The target is a colicin D immunity protein domain-containing protein from Betaproteobacteria.

Target sequence: MSNAAVEYGLLLKKFLDGAISVDEFRVTYFDRFKNEGRLNEPLFNLLDELFGDVDSFTTDQELLDENPEFYLDEKGLREKVQNVANRLSVLIYFENSK

Starting minibinder sequence: MSPLLKELVARLEEFYAENREEIEELIRKGKAKGYPADPAVRQLKKAFRKKYKDLMFRLRGDPERDDIIVAYFVEVFREV

This is the structural model for those sequences.
Amino acid sequence: MSNAAVEYGLLLKKFLDGAISVDEFRVTYFDRFKNEGRLNEPLFNLLDELFGDVDSFTTDQELLDENPEFYLDEKGLREKVQNVANRLSVLIYFENSK
Amino acid sequence: MSPLLKELVARLEEFYAENREEIEELIRKGKAKGYPADPAVRQLKKAFRKKYKDLMFRLRGDPERDDIIVAYFVEVFREV
Repeated sequence: MSNAAVEYGLLLKKFLDGAISVDEFRVTYFDRFKNEGRLNEPLFNLLDELFGDVDSFTTDQELLDENPEFYLDEKGLREKVQNVANRLSVLIYFENSK
Repeated sequence: MSPLLKELVARLEEFYAENREEIEELIRKGKAKGYPADPAVRQLKKAFRKKYKDLMFRLRGDPERDDIIVAYFVEVFREV
């Protein structure tokens, strides 16, 4: 099996490219990350940060209005995912470049 | 319950004790607006995980990690 981090990169790309819905992405990401024991600490910390961002997603406009510093709409989630995807690629590169 | 999961519970109790006034104020504001537990619990869970990152890493891959954190704060919400 390829590096687990590479598998996450592929999942994030599917979401960013629109190949899977927000709902499909959230379910898949939660399930995979909760069972993921293979990551080194820098990769884990990055993906644990994303876990929190995915958990902050809501379609409830009242929650978005009440605490915009915490809750994310789809645009906000996509921005977080793009940022994490970029940082994940860098970490994968350094792991492979030893 | 594993020793690491027992440590998780101890850290949750420590987190609540150290931040009691702030946590209870968050919960009271949510209750005053008629919100269920979930909005407050999500915020508290995120704050806890940020504070105890080393413990989160040591618990990586344990599906009970998130369930225990959620259950703890749901109970705190109920009691406040």

Every structure and outcome here is a computed view of the interface, not a laboratory measurement.

Trial 1 gives the starting binder, the first parent, glutamine in place of Lys33 and proline in place of Arg60. Predicted binding is much weaker. The salt bridge from Lys33 to target Glu66 becomes a hydrogen bond, and whereas Arg60 rests against target Phe44, Pro60 only grazes target Gly37 and Arg38. Binder Gly61 also loses its backbone hydrogen bond with target Glu36, suggesting that proline distorts the loop, although either mutation could contribute.

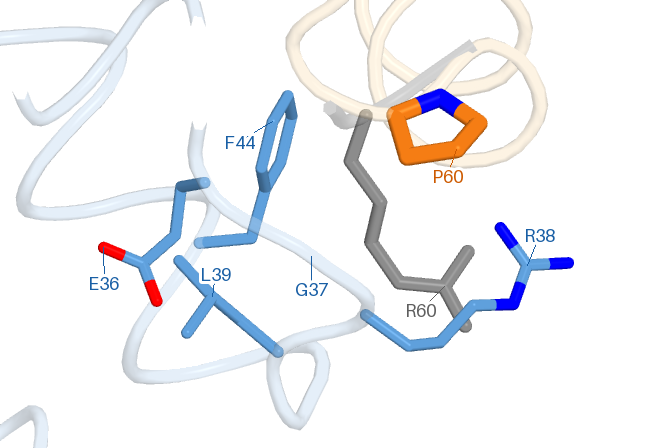
Proline (orange) in place of Arg60 (gray), with target Glu36, Gly37, Arg38, Leu39 and Phe44 (blue). Dashes in these pictures mark polar contacts in a single prediction; the text goes by what most predictions agree on, which may be fewer bonds.

Trial 2 puts tyrosine in place of Pro39, lysine in place of Arg49 and glutamate in place of Pro63. The variant is expected to be a much weaker binder. Tyr39 adds packing against target Glu66 and Tyr71, and position 63 stays peripheral. Lys49 keeps the salt bridge to target Asp48 but lacks arginine's hydrogen bond to that residue's backbone and its contact with target Phe51. Binder Asp66 also parts from target Lys34, so the losses may outweigh the added packing.

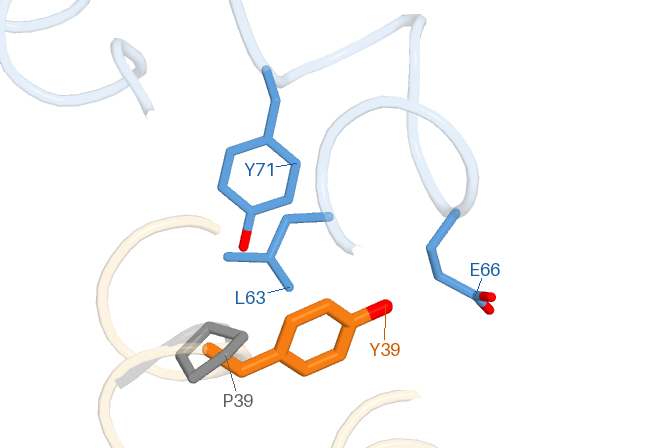
Tyrosine in place of Pro39, with target Leu63, Glu66 and Tyr71.

With glutamate in place of Lys33 and threonine in place of Lys46, trial 3 has weaker predicted binding. Glu33 sets a negative charge beside target Glu66, where lysine forms a salt bridge. The short Thr46 still meets target Phe70 but gives up the salt bridge to target Asp53, the hydrogen bond to Ser56 and the contact with Gly52. Both mutations remove positive charge, which plausibly suits this acidic surface poorly.

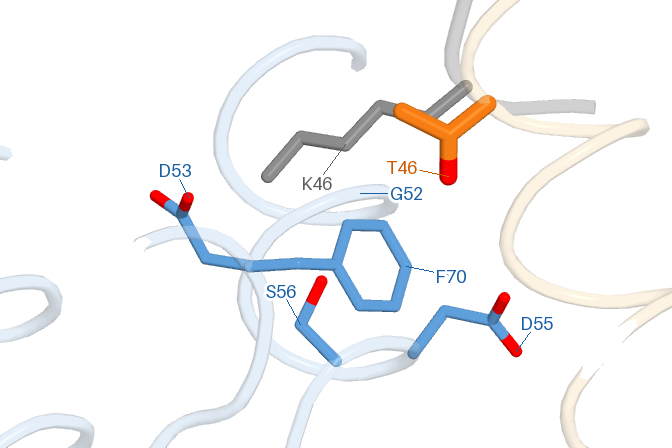
Threonine in place of Lys46, with target Gly52, Asp53, Ser56 and Phe70.

Trial 4 introduces asparagine in place of both Gln43 and Arg49, and predicted binding is far weaker. In the parent, Gln43 hydrogen-bonds to target Asn67 and lies against Phe70, while Arg49 engages target Asp48 and Phe51. The variant cannot be placed reliably on the target, so its contacts are unknown. Asparagine may be too short at either site, and it has no charge to offer the aspartate.

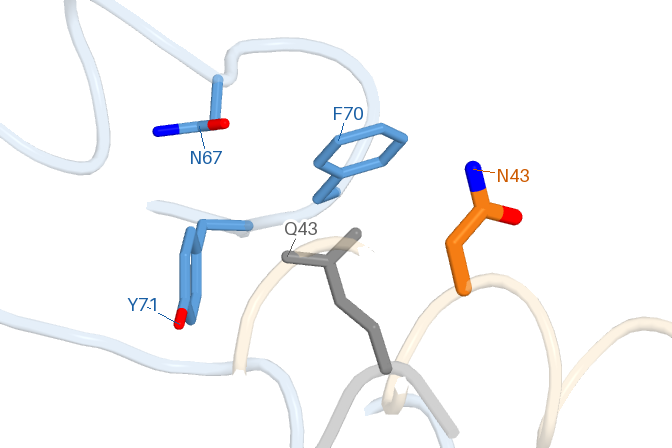
Asparagine in place of Gln43, with target Asn67, Phe70 and Tyr71.

Trial 5 combines arginine in place of Tyr35, valine in place of Arg42 and lysine in place of Arg58. Predicted binding is stronger, and this design becomes the parent. From its loop, Arg35 keeps tyrosine's contact with target Leu63 and adds salt bridges to target Glu62 and Glu66. Val42, in helix 2, gives up hydrogen bonds to the target backbone but still sits against target Asp55 and Phe70. Position 58 has no lasting contact before or after, while binder Gln43 gains packing against target Tyr71. The new charge pairing is a plausible source of the gain, though no mutation is tested alone.

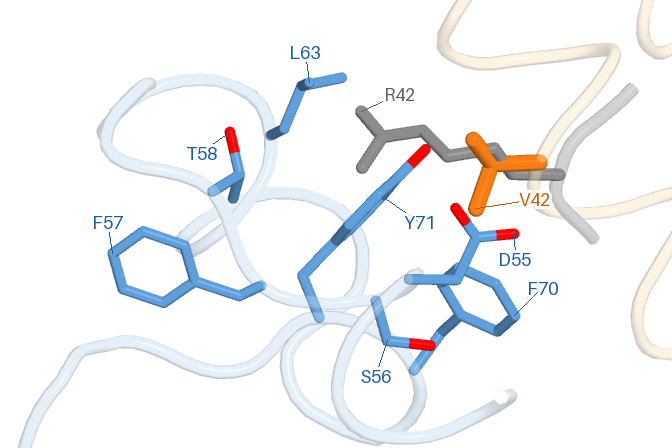
Valine in place of Arg42, with target Asp55, Phe57, Phe70 and Tyr71.

In trial 6, the binder has methionine in place of Pro39 and leucine in place of Arg49. It is expected to bind much more weakly than the parent. Met39 reproduces proline's contacts with target Leu63 and Tyr71. Leu49, however, merely brushes target Asp48 and Phe51 and cannot form arginine's salt bridge, which may account for much of the decline. Binder Arg35 also loses target Glu62, and binder Gln43 loses target Tyr71.

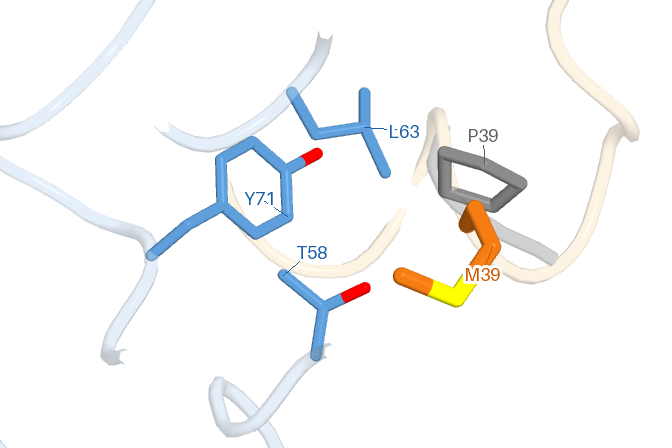
Methionine in place of Pro39, with target Thr58, Leu63 and Tyr71.

Trial 7 puts glutamate in place of Lys46 and phenylalanine in place of Arg49. Predicted binding is far weaker, and no dependable model of the complex emerges. The parent's residues, on one face of helix 2, form salt bridges with target Asp53 and Asp48, respectively. Reversing one charge and removing the other probably spoils this match.

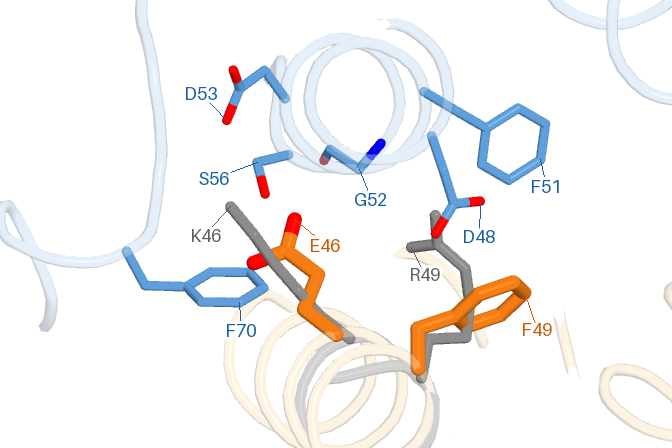
Glutamate in place of Lys46 and phenylalanine in place of Arg49, overlaid on the parent's pose, with target Asp48, Phe51, Asp53 and Ser56.

Trial 8 tests lysine in place of Asp54 and arginine in place of Glu64. The result is expected to be a stronger binder, and both mutations are carried forward. Asp54, in helix 3, lies near the like-charged target Glu41, whereas neither Lys54 nor Arg64 makes a persistent contact in this model. Relief of repulsion, locally or across the acidic surface, is a reasonable explanation. Elsewhere, binder Arg60 gains a hydrogen bond to the backbone of target Leu39, and binder Gln43 loses its bond to target Asn67.

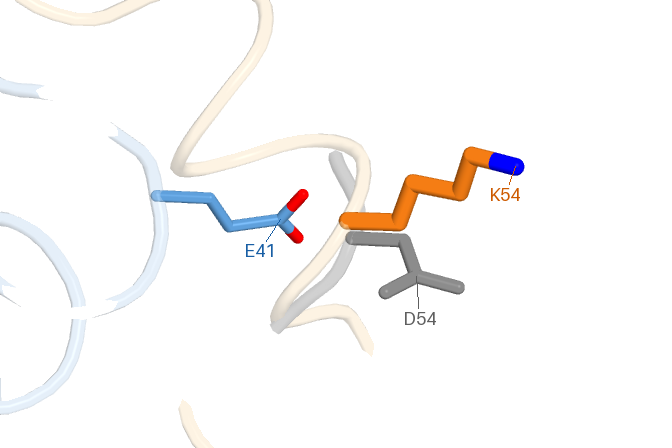
Lysine in place of Asp54, with target Glu41.

Trial 9 has lysine in place of both Arg35 and Arg49, with proline in place of Asp66. Predicted binding is much weaker. Lys35 loses the salt bridges to target Glu62 and Glu66, and Lys49 again pairs with target Asp48 without packing against Phe51. Pro66 still touches target Lys34 and Phe51 but cannot form aspartate's salt bridge to that lysine. Arginine's reach and flat guanidinium group may matter beyond its charge, although a proline in helix 4 could also be costly.

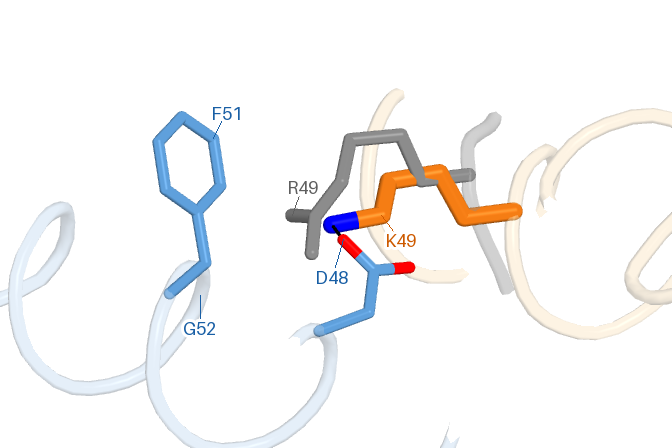
Lysine in place of Arg49, with target Asp48, Phe51 and Gly52.

Valine in place of Asp62, aspartate in place of Pro63 and phenylalanine in place of Asp66 make up trial 10, which is expected to yield a weaker binder. Positions 62 and 63 remain at the fringe, near target Lys34 and Asn35. Phe66 preserves the packing against target Lys34 and Phe51 but not the salt bridge, a possible reason for the decline. Binder Arg65 also loses its pairing with target Asp48.

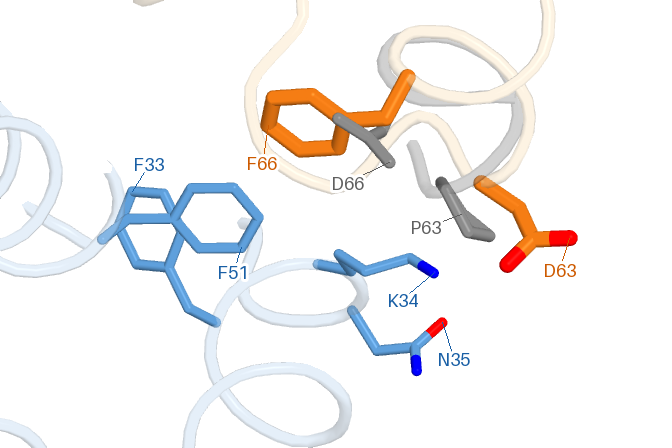
Phenylalanine in place of Asp66 and aspartate in place of Pro63, with target Phe33, Lys34, Asn35 and Phe51.

Trial 11 introduces glycine in place of Ala17 and threonine in place of Val70. Predicted binding is essentially unchanged, and the parent is retained. Neither position, in helices 1 and 4, engages the target consistently before or after mutation. A new contact between binder Lys53 and target Asn45 brings no evident benefit.

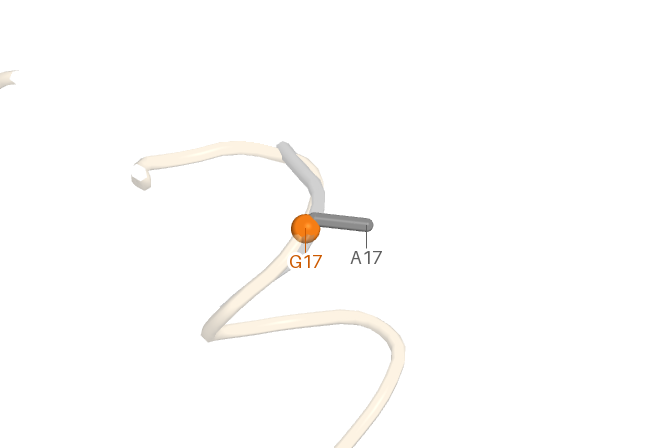
Glycine in place of Ala17, with no target residue near enough to be drawn.

In trial 12, with tyrosine in place of Lys53 and histidine in place of Arg60, predicted binding is far weaker. The parent's Lys53 only skims target Asn45, while its Arg60 lies against target Phe44 and hydrogen-bonds to the backbone of target Leu39. The shorter histidine may be unable to do both, but the variant's placement is too uncertain to show this or to exclude an effect of the tyrosine.

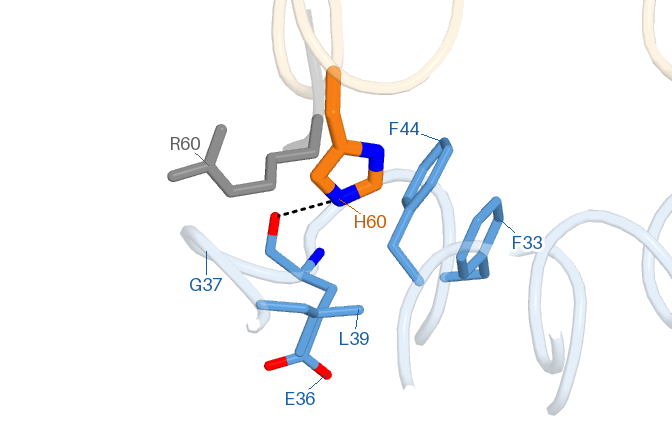
Histidine in place of Arg60, with target Glu36, Gly37, Leu39 and Phe44.

Trial 13 combines tyrosine in place of Phe57, isoleucine in place of Arg60 and tyrosine in place of Arg65. This design is expected to be a much weaker binder. Tyr57 keeps the contacts with target Asn40, Glu41 and Phe44 and adds a hydrogen bond to the backbone of target Leu39. Ile60 loses arginine's bond to that backbone, though it meets target Phe33 and Phe44. Tyr65 trades the salt bridge with target Asp48 for a glancing contact with Phe33. These mixed changes do not clearly explain so large a drop, but the loss of Arg60 is shared with trials 1 and 12.

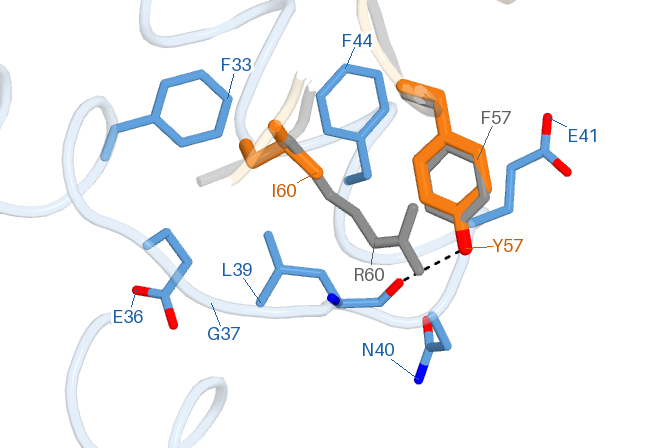
Tyrosine in place of Phe57 and isoleucine in place of Arg60, with target Phe33, Leu39, Asn40, Glu41 and Phe44.

Trial 14 puts asparagine in place of Arg35, glutamate in place of Lys46 and leucine in place of Asp62. Predicted binding is much weaker, with no trustworthy arrangement of the two chains. Asp62 is marginal in the parent's interface, but Arg35 pairs with target Glu62 and Glu66, and Lys46 with target Asp53. Losing these attractions and bringing an acid toward that aspartate is the likelier cause.

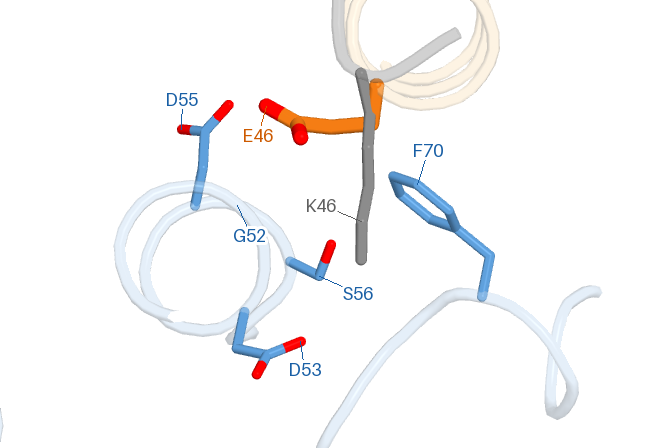
Glutamate in place of Lys46, with target Gly52, Asp53, Asp55, Ser56 and Phe70.

Trial 15 tests lysine in place of Arg35, isoleucine in place of Met56 and tyrosine in place of Gly61. A far weaker binder is expected. Lys35 pairs with target Asp60 and Glu62 but leaves Leu63 and Glu66, while Ile56 maintains the contact with target Phe44. Tyr61 engages target Gly37 instead of making glycine's backbone hydrogen bond with Glu36, and binder Arg60 loses its bond to target Leu39. A bulky residue may rearrange this loop, adding to any cost at position 35.

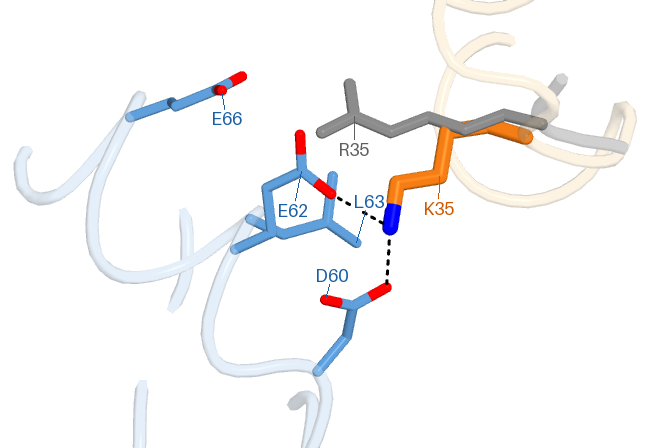
Lysine in place of Arg35, with target Asp60, Glu62, Leu63 and Glu66.

Trial 16 has valine in place of Ala40, proline in place of Ala47 and alanine in place of Arg65. Predicted binding is stronger, making this the new parent. Positions 40 and 47 have no stable target contact in either design. Ala65 gives up the salt bridge to target Asp48, and binder Arg49 keeps its own bridge while losing its hydrogen bond to that residue's backbone. Binder Gln43 regains its bond to target Asn67. The contacts do not readily explain the gain, which might reflect a subtle adjustment of helix 2.

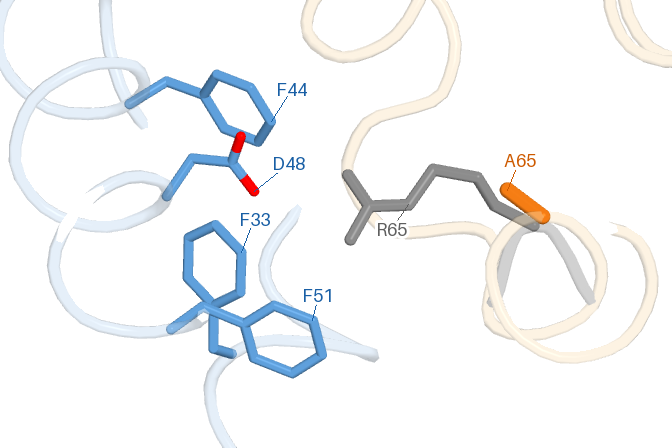
Alanine in place of Arg65, with target Phe33, Phe44, Asp48 and Phe51.

With valine in place of Gln43, lysine in place of Gly61 and tyrosine in place of Pro63, trial 17 shows much weaker predicted binding. The complex is too uncertain for new contacts to be read. Valine's side chain cannot supply glutamine's hydrogen bonds to target Asn67 and Tyr71, and lysine might disturb the backbone pairing of Gly61 with target Glu36. Pro63 has only a light touch on the target in the parent.

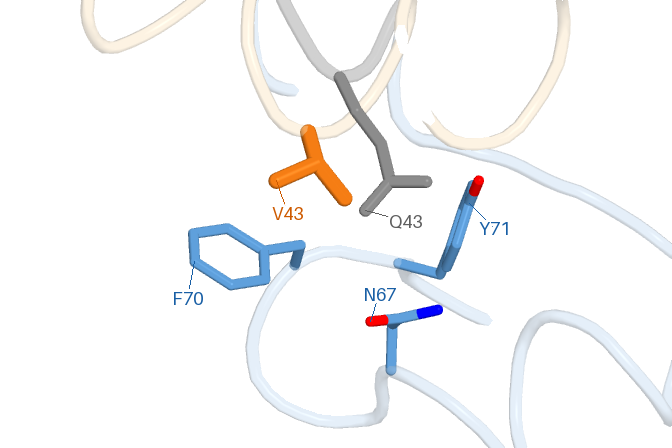
Valine in place of Gln43, with target Asn67, Phe70 and Tyr71.

Trial 18 introduces phenylalanine in place of Met56 and lysine in place of Gly61, and the variant is expected to be a weaker binder. Phe56 makes scant contact with target Phe44, against which the flexible methionine fits. Lys61 leans on target Gly37, and the backbone bond with target Glu36 passes to binder Arg60, which loses its bond to target Leu39. Poorer packing, a shifted loop or both may be responsible.

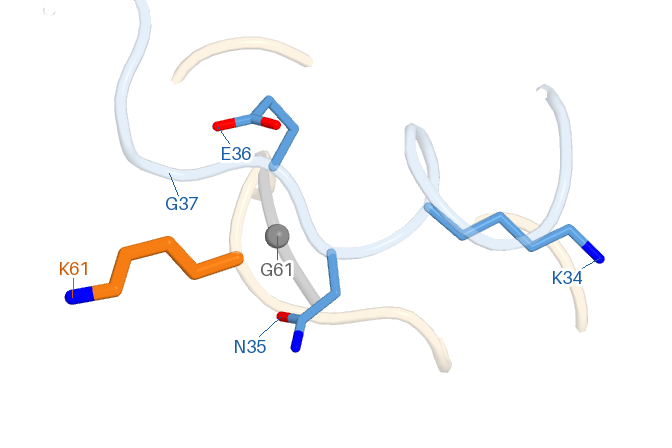
Lysine in place of Gly61, with target Lys34, Asn35, Glu36 and Gly37.

The best design overall comes from trial 16 and is expected to be a much stronger binder than the starting design. It carries Arg35, Val42 and Lys58 from trial 5, Lys54 and Arg64 from trial 8, and Val40, Pro47 and Ala65 from trial 16.

Final sequence: MSPLLKELVARLEEFYAENREEIEELIRKGKAKGRPADPVVVQLKKPFRKKYKKLMFKLRGDPRADDIIVAYFVEVFREV

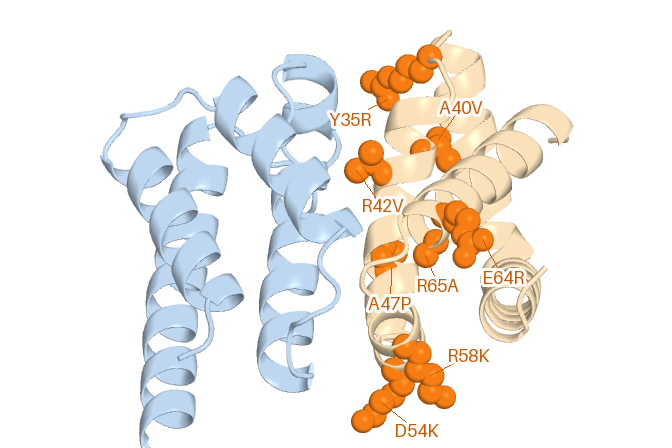
The whole final complex, with the target in pale blue, the binder in pale orange and side chains that differ from the start as orange spheres.

The predictions favor a binder that meets this target's acidic surface with long, positively charged side chains. In the final model, binder Lys33 pairs with target Glu66, Arg35 with Glu62 and Glu66, Lys45 with Asp55, Lys46 with Asp53, Arg49 with Asp48, and Lys54 with Glu41. Arginine appears preferable to lysine at positions 35 and 49, where it also lies against target Leu63 and Phe51, respectively. An acid is favored at binder position 66, opposite target Lys34. Not every arginine is needed, since valine serves at position 42 and alanine at 65.

Around these charges, the favored binder keeps Pro39 against target Leu63, Gln43 hydrogen-bonded to target Asn67 and Tyr71, and Met56, Phe57 and Arg60 gathered about target Phe44. Its Gly61 pairs backbone to backbone with target Glu36. Because the mutations come in groups, each single-site preference is an inference. Taken together, the predictions argue against acids at binder positions 33, 46 and 54, shorter side chains at 43 and 46, replacement of Arg49 or Arg60, and bulk at position 61.